# Mutating a minibinder against a bacterial hydrolase

A phenylalanine on a strand of the target, a bacterial alpha/beta hydrolase, offers its aromatic ring amid a largely hydrophobic site. A 72-residue minibinder pairs with that strand and sets helices on either side. All structures and binding effects here are computed, not measured in a laboratory.

Target sequence: MEVIRWKTLVIYIHGKGGNIEETNHYQSIFRESDVIGFDYKSQTPWEAEIEFPILYDRCAKSYDSVILIANSIGAYFAMLSLTEKNISQALFISPIVDMEKLIMDMMKWLNIYRR

Starting binder: QLRLTNVLTPEARELAAEIRRAHGKDEPPRGEDPSPEVVAGTPVYVFSSSPESRAQYREWQRSVRRDAAALQ

Predicted complex (target, then binder):
Amino acid sequence: MEVIRWKTLVIYIHGKGGNIEETNHYQSIFRESDVIGFDYKSQTPWEAEIEFPILYDRCAKSYDSVILIANSIGAYFAMLSLTEKNISQALFISPIVDMEKLIMDMMKWLNIYRR
Amino acid sequence: QLRLTNVLTPEARELAAEIRRAHGKDEPPRGEDPSPEVVAGTPVYVFSSSPESRAQYREWQRSVRRDAAALQ
């Protein structure tokens, strides 16, 4: 087994409608780091609170630091669920931080078109 | 508000610069109509390892936790 050195993992968390294939974009940018995407199934915050820590522990156990890149709802899920995990730096793309407001805005539109 | 940092790895720093360049007008949407419209810029928030950035990140996490609790 190779000698383990100081290693940084880049975790990519896609948003709604995204997938793990988006991770390939970041691999060419982070040439000296491993880049891994969360292939998560969560659709709700409470599902993410269970799933995301498991995914993190599986991916990060051989690394010394983690850079998190998260899109939209993926950022919401990550902020909610990964509070006790080692994340040295984070980049959030169009993050959702107020889900209640987003849902209320959508409910308002649904009421307008309810008929 | 957002502290963009030079303490990121070279790769992460380059990514942040590329995202900012591509979304040079990236501000969060504000007062928008309820319709699903495409915002010209994509806001990017970067949290470095500096003490100030870590404190802001934790504040965002606390806000998200309060929001999730309200969703039930």
């Amino acid at each position: 087994m190779e000698v383990i050195r100081w290693k940084t993992l880049v975790i990519y968390i896609h948003g709604k409608g995204g997938n793990i294939e988006e991770t390939n974009h970041y691999q060419s940018i982070f040439r000296e780091s491993d880049v891994i995407g969360f292939d998560y199934k969560s659709q709700t915050p409470w599902e993410a609170e269970i799933e995301f820590p498991i995914l993190y522990d599986r991916c990060a156990k051989s690394y010394d630091s983690v850079i998190l890149i998260a899109n939209s709802i993926g950022a919401y899920f990550a902020m909610l669920s990964l509070t006790e995990k080692n994340i040295s730096q984070a980049l959030f793309i169009s993050p959702i931080v107020d889900m209640e407001k987003l849902i209320m805005d959508m409910m308002k539109w649904l009421n307008i078109y309810r008929r | 508000q957002l502290r963009l940092t030079n303490v990121l790895t070279p790769e992460a720093r380059e990514l942040a610069a590329e995202i900012r360049r591509a979304h040079g007008k990236d501000e969060p949407p504000r007062g928008e109509d309820p319709s699903p419209e495409v915002v010209a810029g994509t806001p990017v928030y970067v949290f470095s390892s500096s003490p100030e950035s870590r404190a802001q990140y934790r504040e965002w996490q606390r806000s998200v936790r309060r929001d999730a609790a309200a969703l039930q």

Each candidate adds a mutation to the template, the best binder so far.

## Gln61Phe

Binder Gln61, in helix 3, hydrogen-bonds to the target's Met79 backbone and touches Met79 and Thr83. Is Gln61Phe predicted to bind more tightly than the template?

Prediction: No, binding is much weaker. No reliable pose emerges, possibly because phenylalanine adds bulk and cannot supply that hydrogen bond.

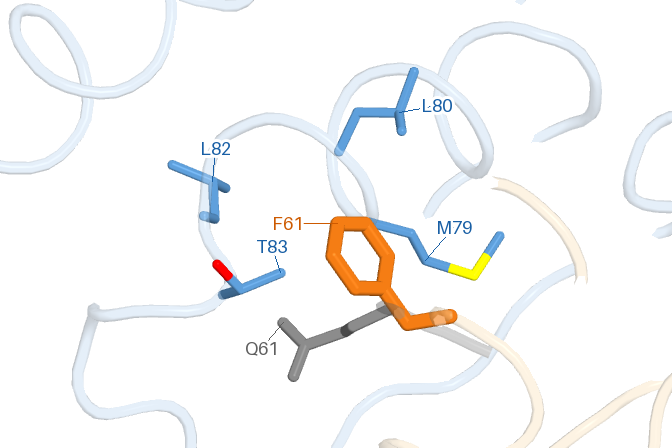
Gln61Phe, with the old side chain gray, the new one orange, and target Met79, Leu80, Leu82 and Thr83 blue. The close-ups each come from a single predicted structure, whose polar contacts are dashed; the text goes by what most predictions agree on, which may be fewer bonds.

## Asp33Glu

Binder Asp33 sits in a loop without lasting target contact. Is modelled binding gained or reduced with Asp33Glu?

Prediction: Neither; it is about unchanged, and the template stays. Glutamate keeps the charge and likewise finds no steady partner.

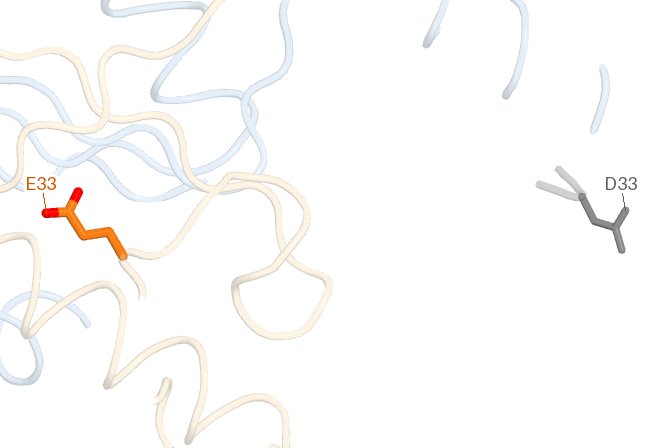
Asp33Glu, with the old binder laid onto the new pose and no target residue nearby.

## Phe47Pro

On the binder's strand, Phe47 pairs its backbone with target Ala90 and rests against Ala90 and Phe92. Would ordering Phe47Pro give you a better predicted binder?

Prediction: No, a far worse one. Its placement becomes uncertain. Proline lacks a backbone amide hydrogen and probably disrupts strand pairing.

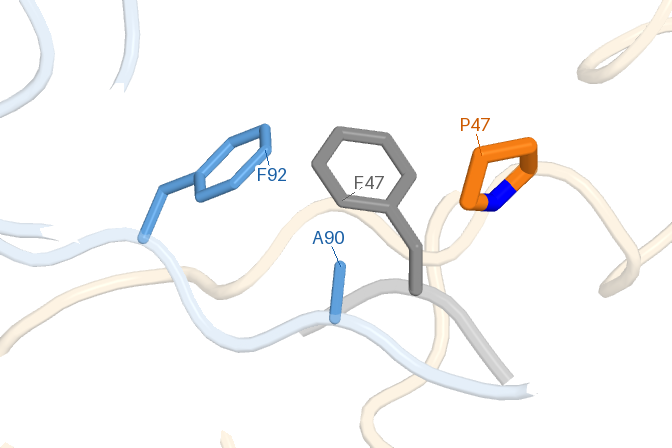
Phe47Pro laid onto the earlier pose, beside target Ala90 and Phe92.

## Phe47Val

Valine now replaces the same ring beside target Ala90 and Phe92. What happens to computed binding?

Prediction: It likely goes down. Valine keeps the backbone bond and both neighbors, but binder Val46 loses target Leu91, and binder Tyr57 loses target Ala90. The smaller side chain may support the surrounding packing less well.

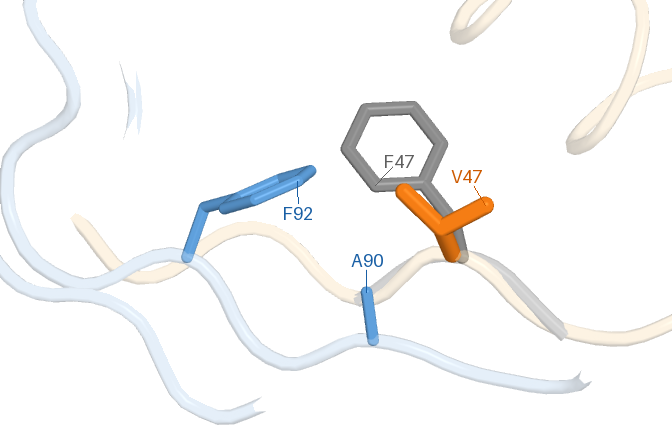
Phe47Val with target Ala90 and Phe92.

## Val64Met

Binder Val64, in helix 3, nestles against target Tyr76, Met79 and Leu80. If we make Val64Met, do we lose predicted affinity?

Prediction: Yes, affinity falls. Methionine keeps target Tyr76 and Met79 but loses Leu80. The binder shifts, forming other hydrogen bonds while its Asp67 loses the one to target Tyr76. The longer chain seems to fit poorly.

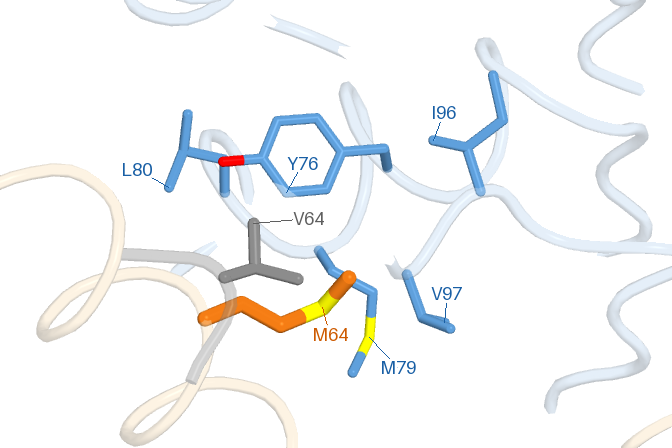
Val64Met among target Tyr76, Met79, Leu80 and Val97.

## Phe47Leu

Leucine takes the place of binder Phe47, against target Ala90 and Phe92. Should we expect tighter binding?

Prediction: No, binding is far weaker, with no dependable pose. Hydrophobicity alone seems insufficient: leucine lacks both phenylalanine's flat ring and valine's strong preference for strands.

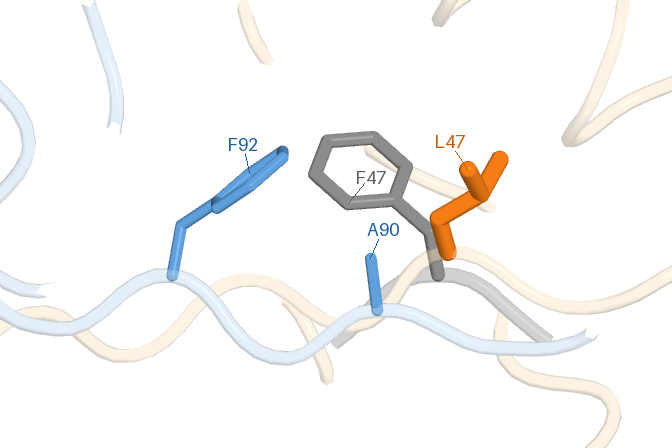
Phe47Leu with target Ala90 and Phe92.

## Ser48Asp

Binder Ser48, in the loop after the strand, grazes target Ser88 and Gln89. Is computed binding gained or reduced with Ser48Asp?

Prediction: Gained, and this candidate becomes the template. Aspartate touches those residues just as lightly, while binder Gln61 loses target Thr83. The contacts do not explain the gain.

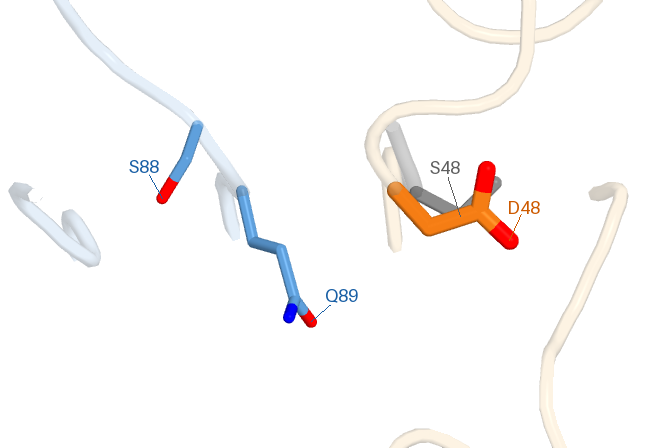
Ser48Asp near target Ser88 and Gln89.

## Tyr57Lys

Binder Tyr57, in helix 3, lies against target Ala90 and Phe92. Would Tyr57Lys give you a better predicted binder?

Prediction: No, a much worse one. No convincing pose remains, plausibly because a flexible, charged chain replaces a ring on a nonpolar patch.

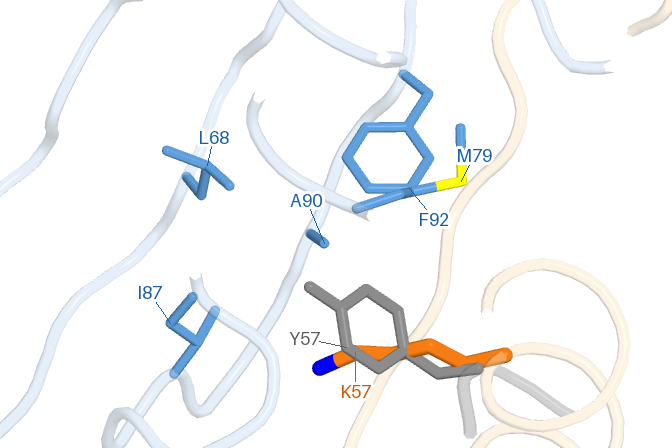
Tyr57Lys with target Leu68, Met79, Ile87, Ala90 and Phe92.

## Ala12Asn

Binder Ala12, in helix 1, only brushes target Gln89. What happens to modelled binding with Ala12Asn?

Prediction: It likely goes up, and the mutation joins Ser48Asp in the template. Asparagine still makes little contact, but binder Ile19 and Ala22 gain target Ile69 and Tyr26 respectively, and binder Asp26 hydrogen-bonds to target His25. The benefit may come indirectly, from how the helix settles.

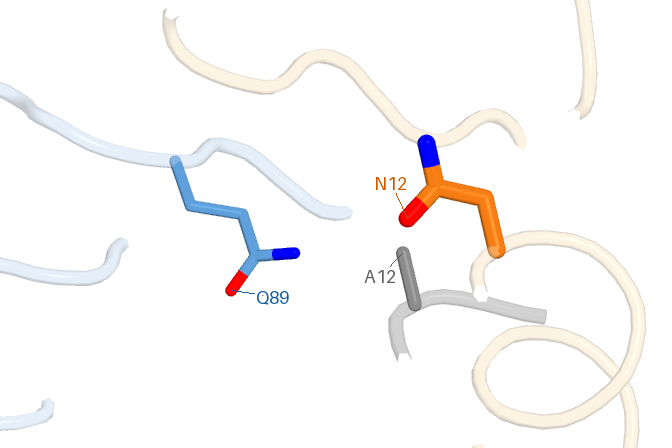
Ala12Asn near target Gln89.

## Gln72Ile

The binder's terminal Gln72 leans on target Trp46. If we make Gln72Ile, do we lose predicted affinity?

Prediction: No, affinity is roughly kept, and the template stays. Isoleucine has no persistent contact, suggesting that this terminal interaction contributes little.

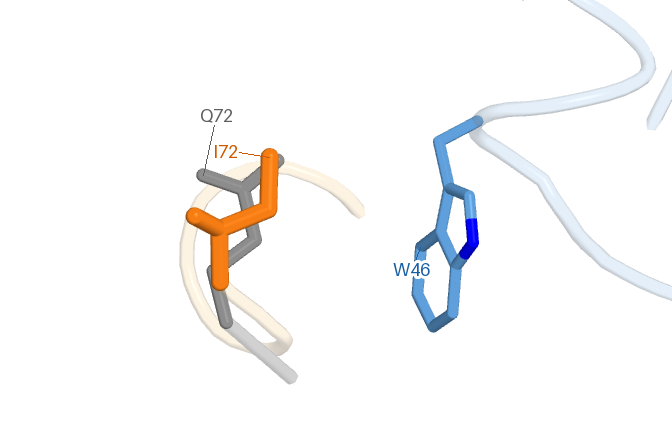
Gln72Ile near target Trp46.

## Asp48Leu

The binder's loop residue Asp48 skims target Ser88 and Gln89. Is Asp48Leu expected to bind more tightly than the template?

Prediction: No, binding is weaker. Leucine reaches target Ile87 and Gln89, but binder Phe47 and Tyr57 both lose their packing against target Ala90. New contact at the edge may cost better packing at the center.

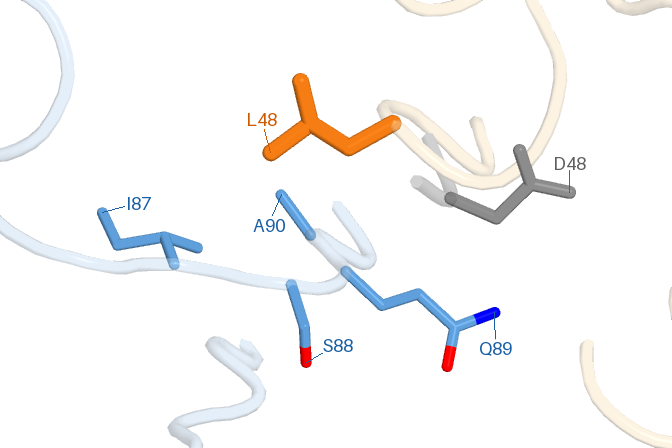
Asp48Leu with target Ile87, Ser88, Gln89 and Ala90.

## Val46Arg

Val46, on the binder's strand, touches target Leu91. Is modelled binding gained or reduced with Val46Arg?

Prediction: Reduced. Arginine keeps that contact and hydrogen-bonds to target Gln89, but the pose moves, and the binder loses contacts with target His25, Ile69 and Ile93. Accommodating the long, charged chain probably costs more than its bond returns.

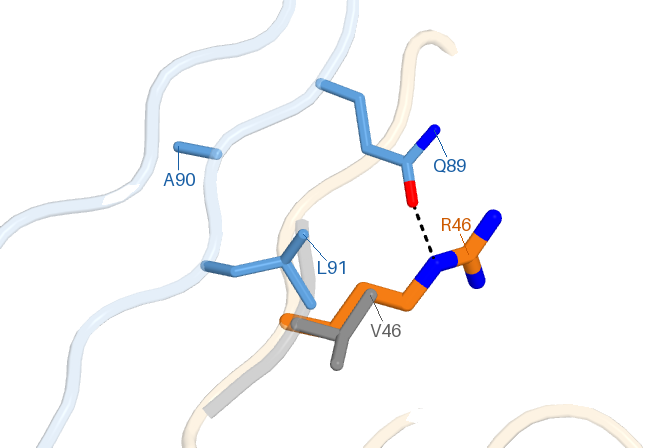
Val46Arg with target Gln89, Ala90 and Leu91.

## Ala22Pro

Binder Ala22, in helix 1, meets target His25 and Tyr26. Would ordering Ala22Pro give you a better predicted binder?

Prediction: No, a worse one. Proline retains only target His25, which loses its hydrogen bond with binder Asp26. Proline may distort the helix.

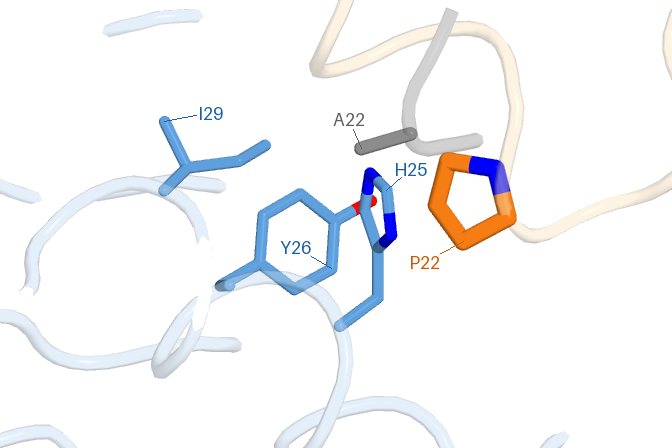
Ala22Pro with target His25, Tyr26 and Ile29.

## Val64Ile

Binder Val64 now touches target Val97 as well as Tyr76, Met79 and Leu80. What happens to computed binding with Val64Ile?

Prediction: It likely stays put, and the template keeps valine. Isoleucine holds the same neighbors, probably because it shares valine's nonpolar, beta-branched shape.

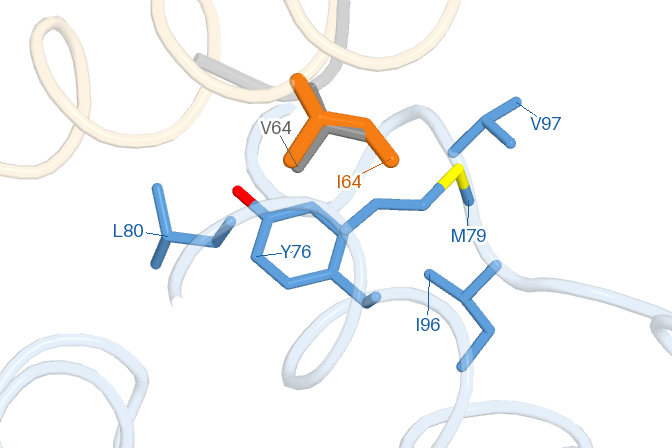
Val64Ile among target Tyr76, Met79, Leu80 and Val97.

## Leu71Arg

Binder Leu71, at the end of helix 3, contacts target Trp46, Met99 and Glu100. If we make Leu71Arg, do we lose predicted affinity?

Prediction: No, it is about the same, and the template stays. Arginine keeps only target Met99, with no salt bridge to Glu100. This helix end appears tolerant.

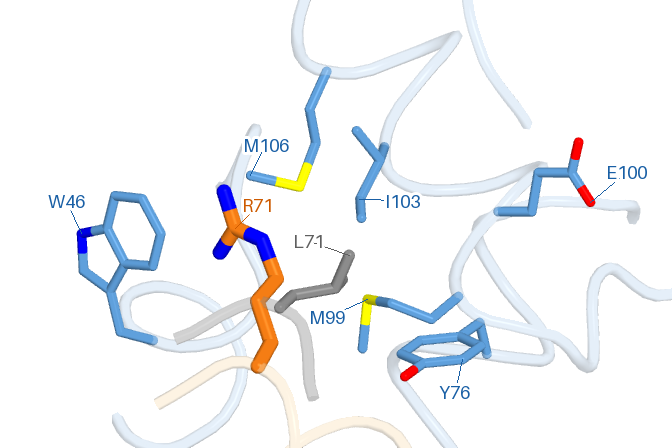
Leu71Arg with target Trp46, Tyr76, Met99 and Glu100.

## Val64Arg

Arginine replaces binder Val64 amid target Tyr76, Met79, Leu80 and Val97. Is this candidate predicted to bind more tightly?

Prediction: No, binding is much weaker. Arginine loses target Leu80 and Val97, and binder Asp67 loses hydrogen bonds to target Tyr76 and the Met99 backbone. Length probably hurts, as with methionine, and charge in a nonpolar pocket may add to the cost.

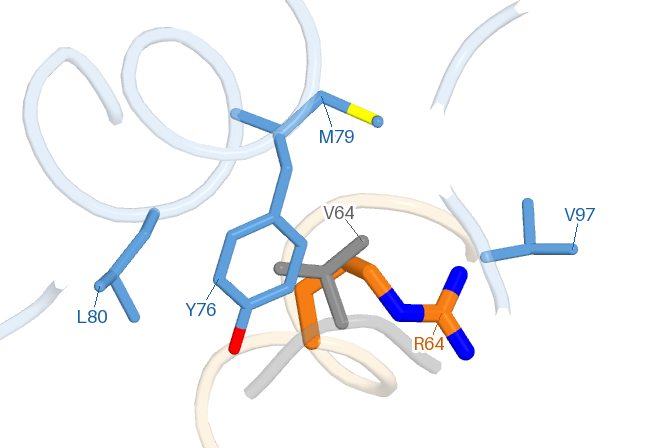
Val64Arg among target Tyr76, Met79, Leu80 and Val97.

## What the target asks of a binder

The best design carries Ala12Asn/Ser48Asp and is predicted to bind far better than the starting one, with a confidently modelled interface.

Final binder: QLRLTNVLTPENRELAAEIRRAHGKDEPPRGEDPSPEVVAGTPVYVFDSSPESRAQYREWQRSVRRDAAALQ

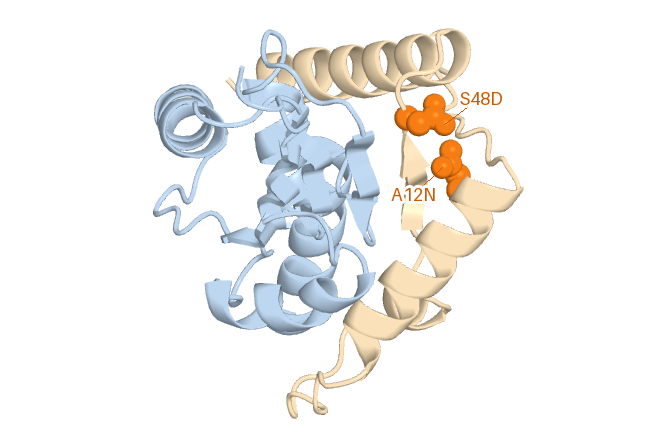
The final complex, with the target pale blue, the binder pale orange and the Ala12Asn/Ser48Asp side chains as orange spheres.

The predictions favor backbone pairing of binder Pro43, Tyr45 and Phe47 with target Ser94, Phe92 and Ala90, and aromatic rings at binder positions 47 and 57 against target Phe92. They also favor valine over arginine at binder position 46, hydrogen-bonding glutamine at 61, and valine or isoleucine at 64. Binder Ile19, Trp60 and Asp67 make broad modelled contacts but are untested.

At the binder's edges, the predictions prefer polar Asn12 and Asp48, while positions 33, 71 and 72 tolerate the mutations tried. They disfavor proline in the contacting strand or helix, long or charged chains on the nonpolar patches, and new peripheral contacts that come at the expense of central packing.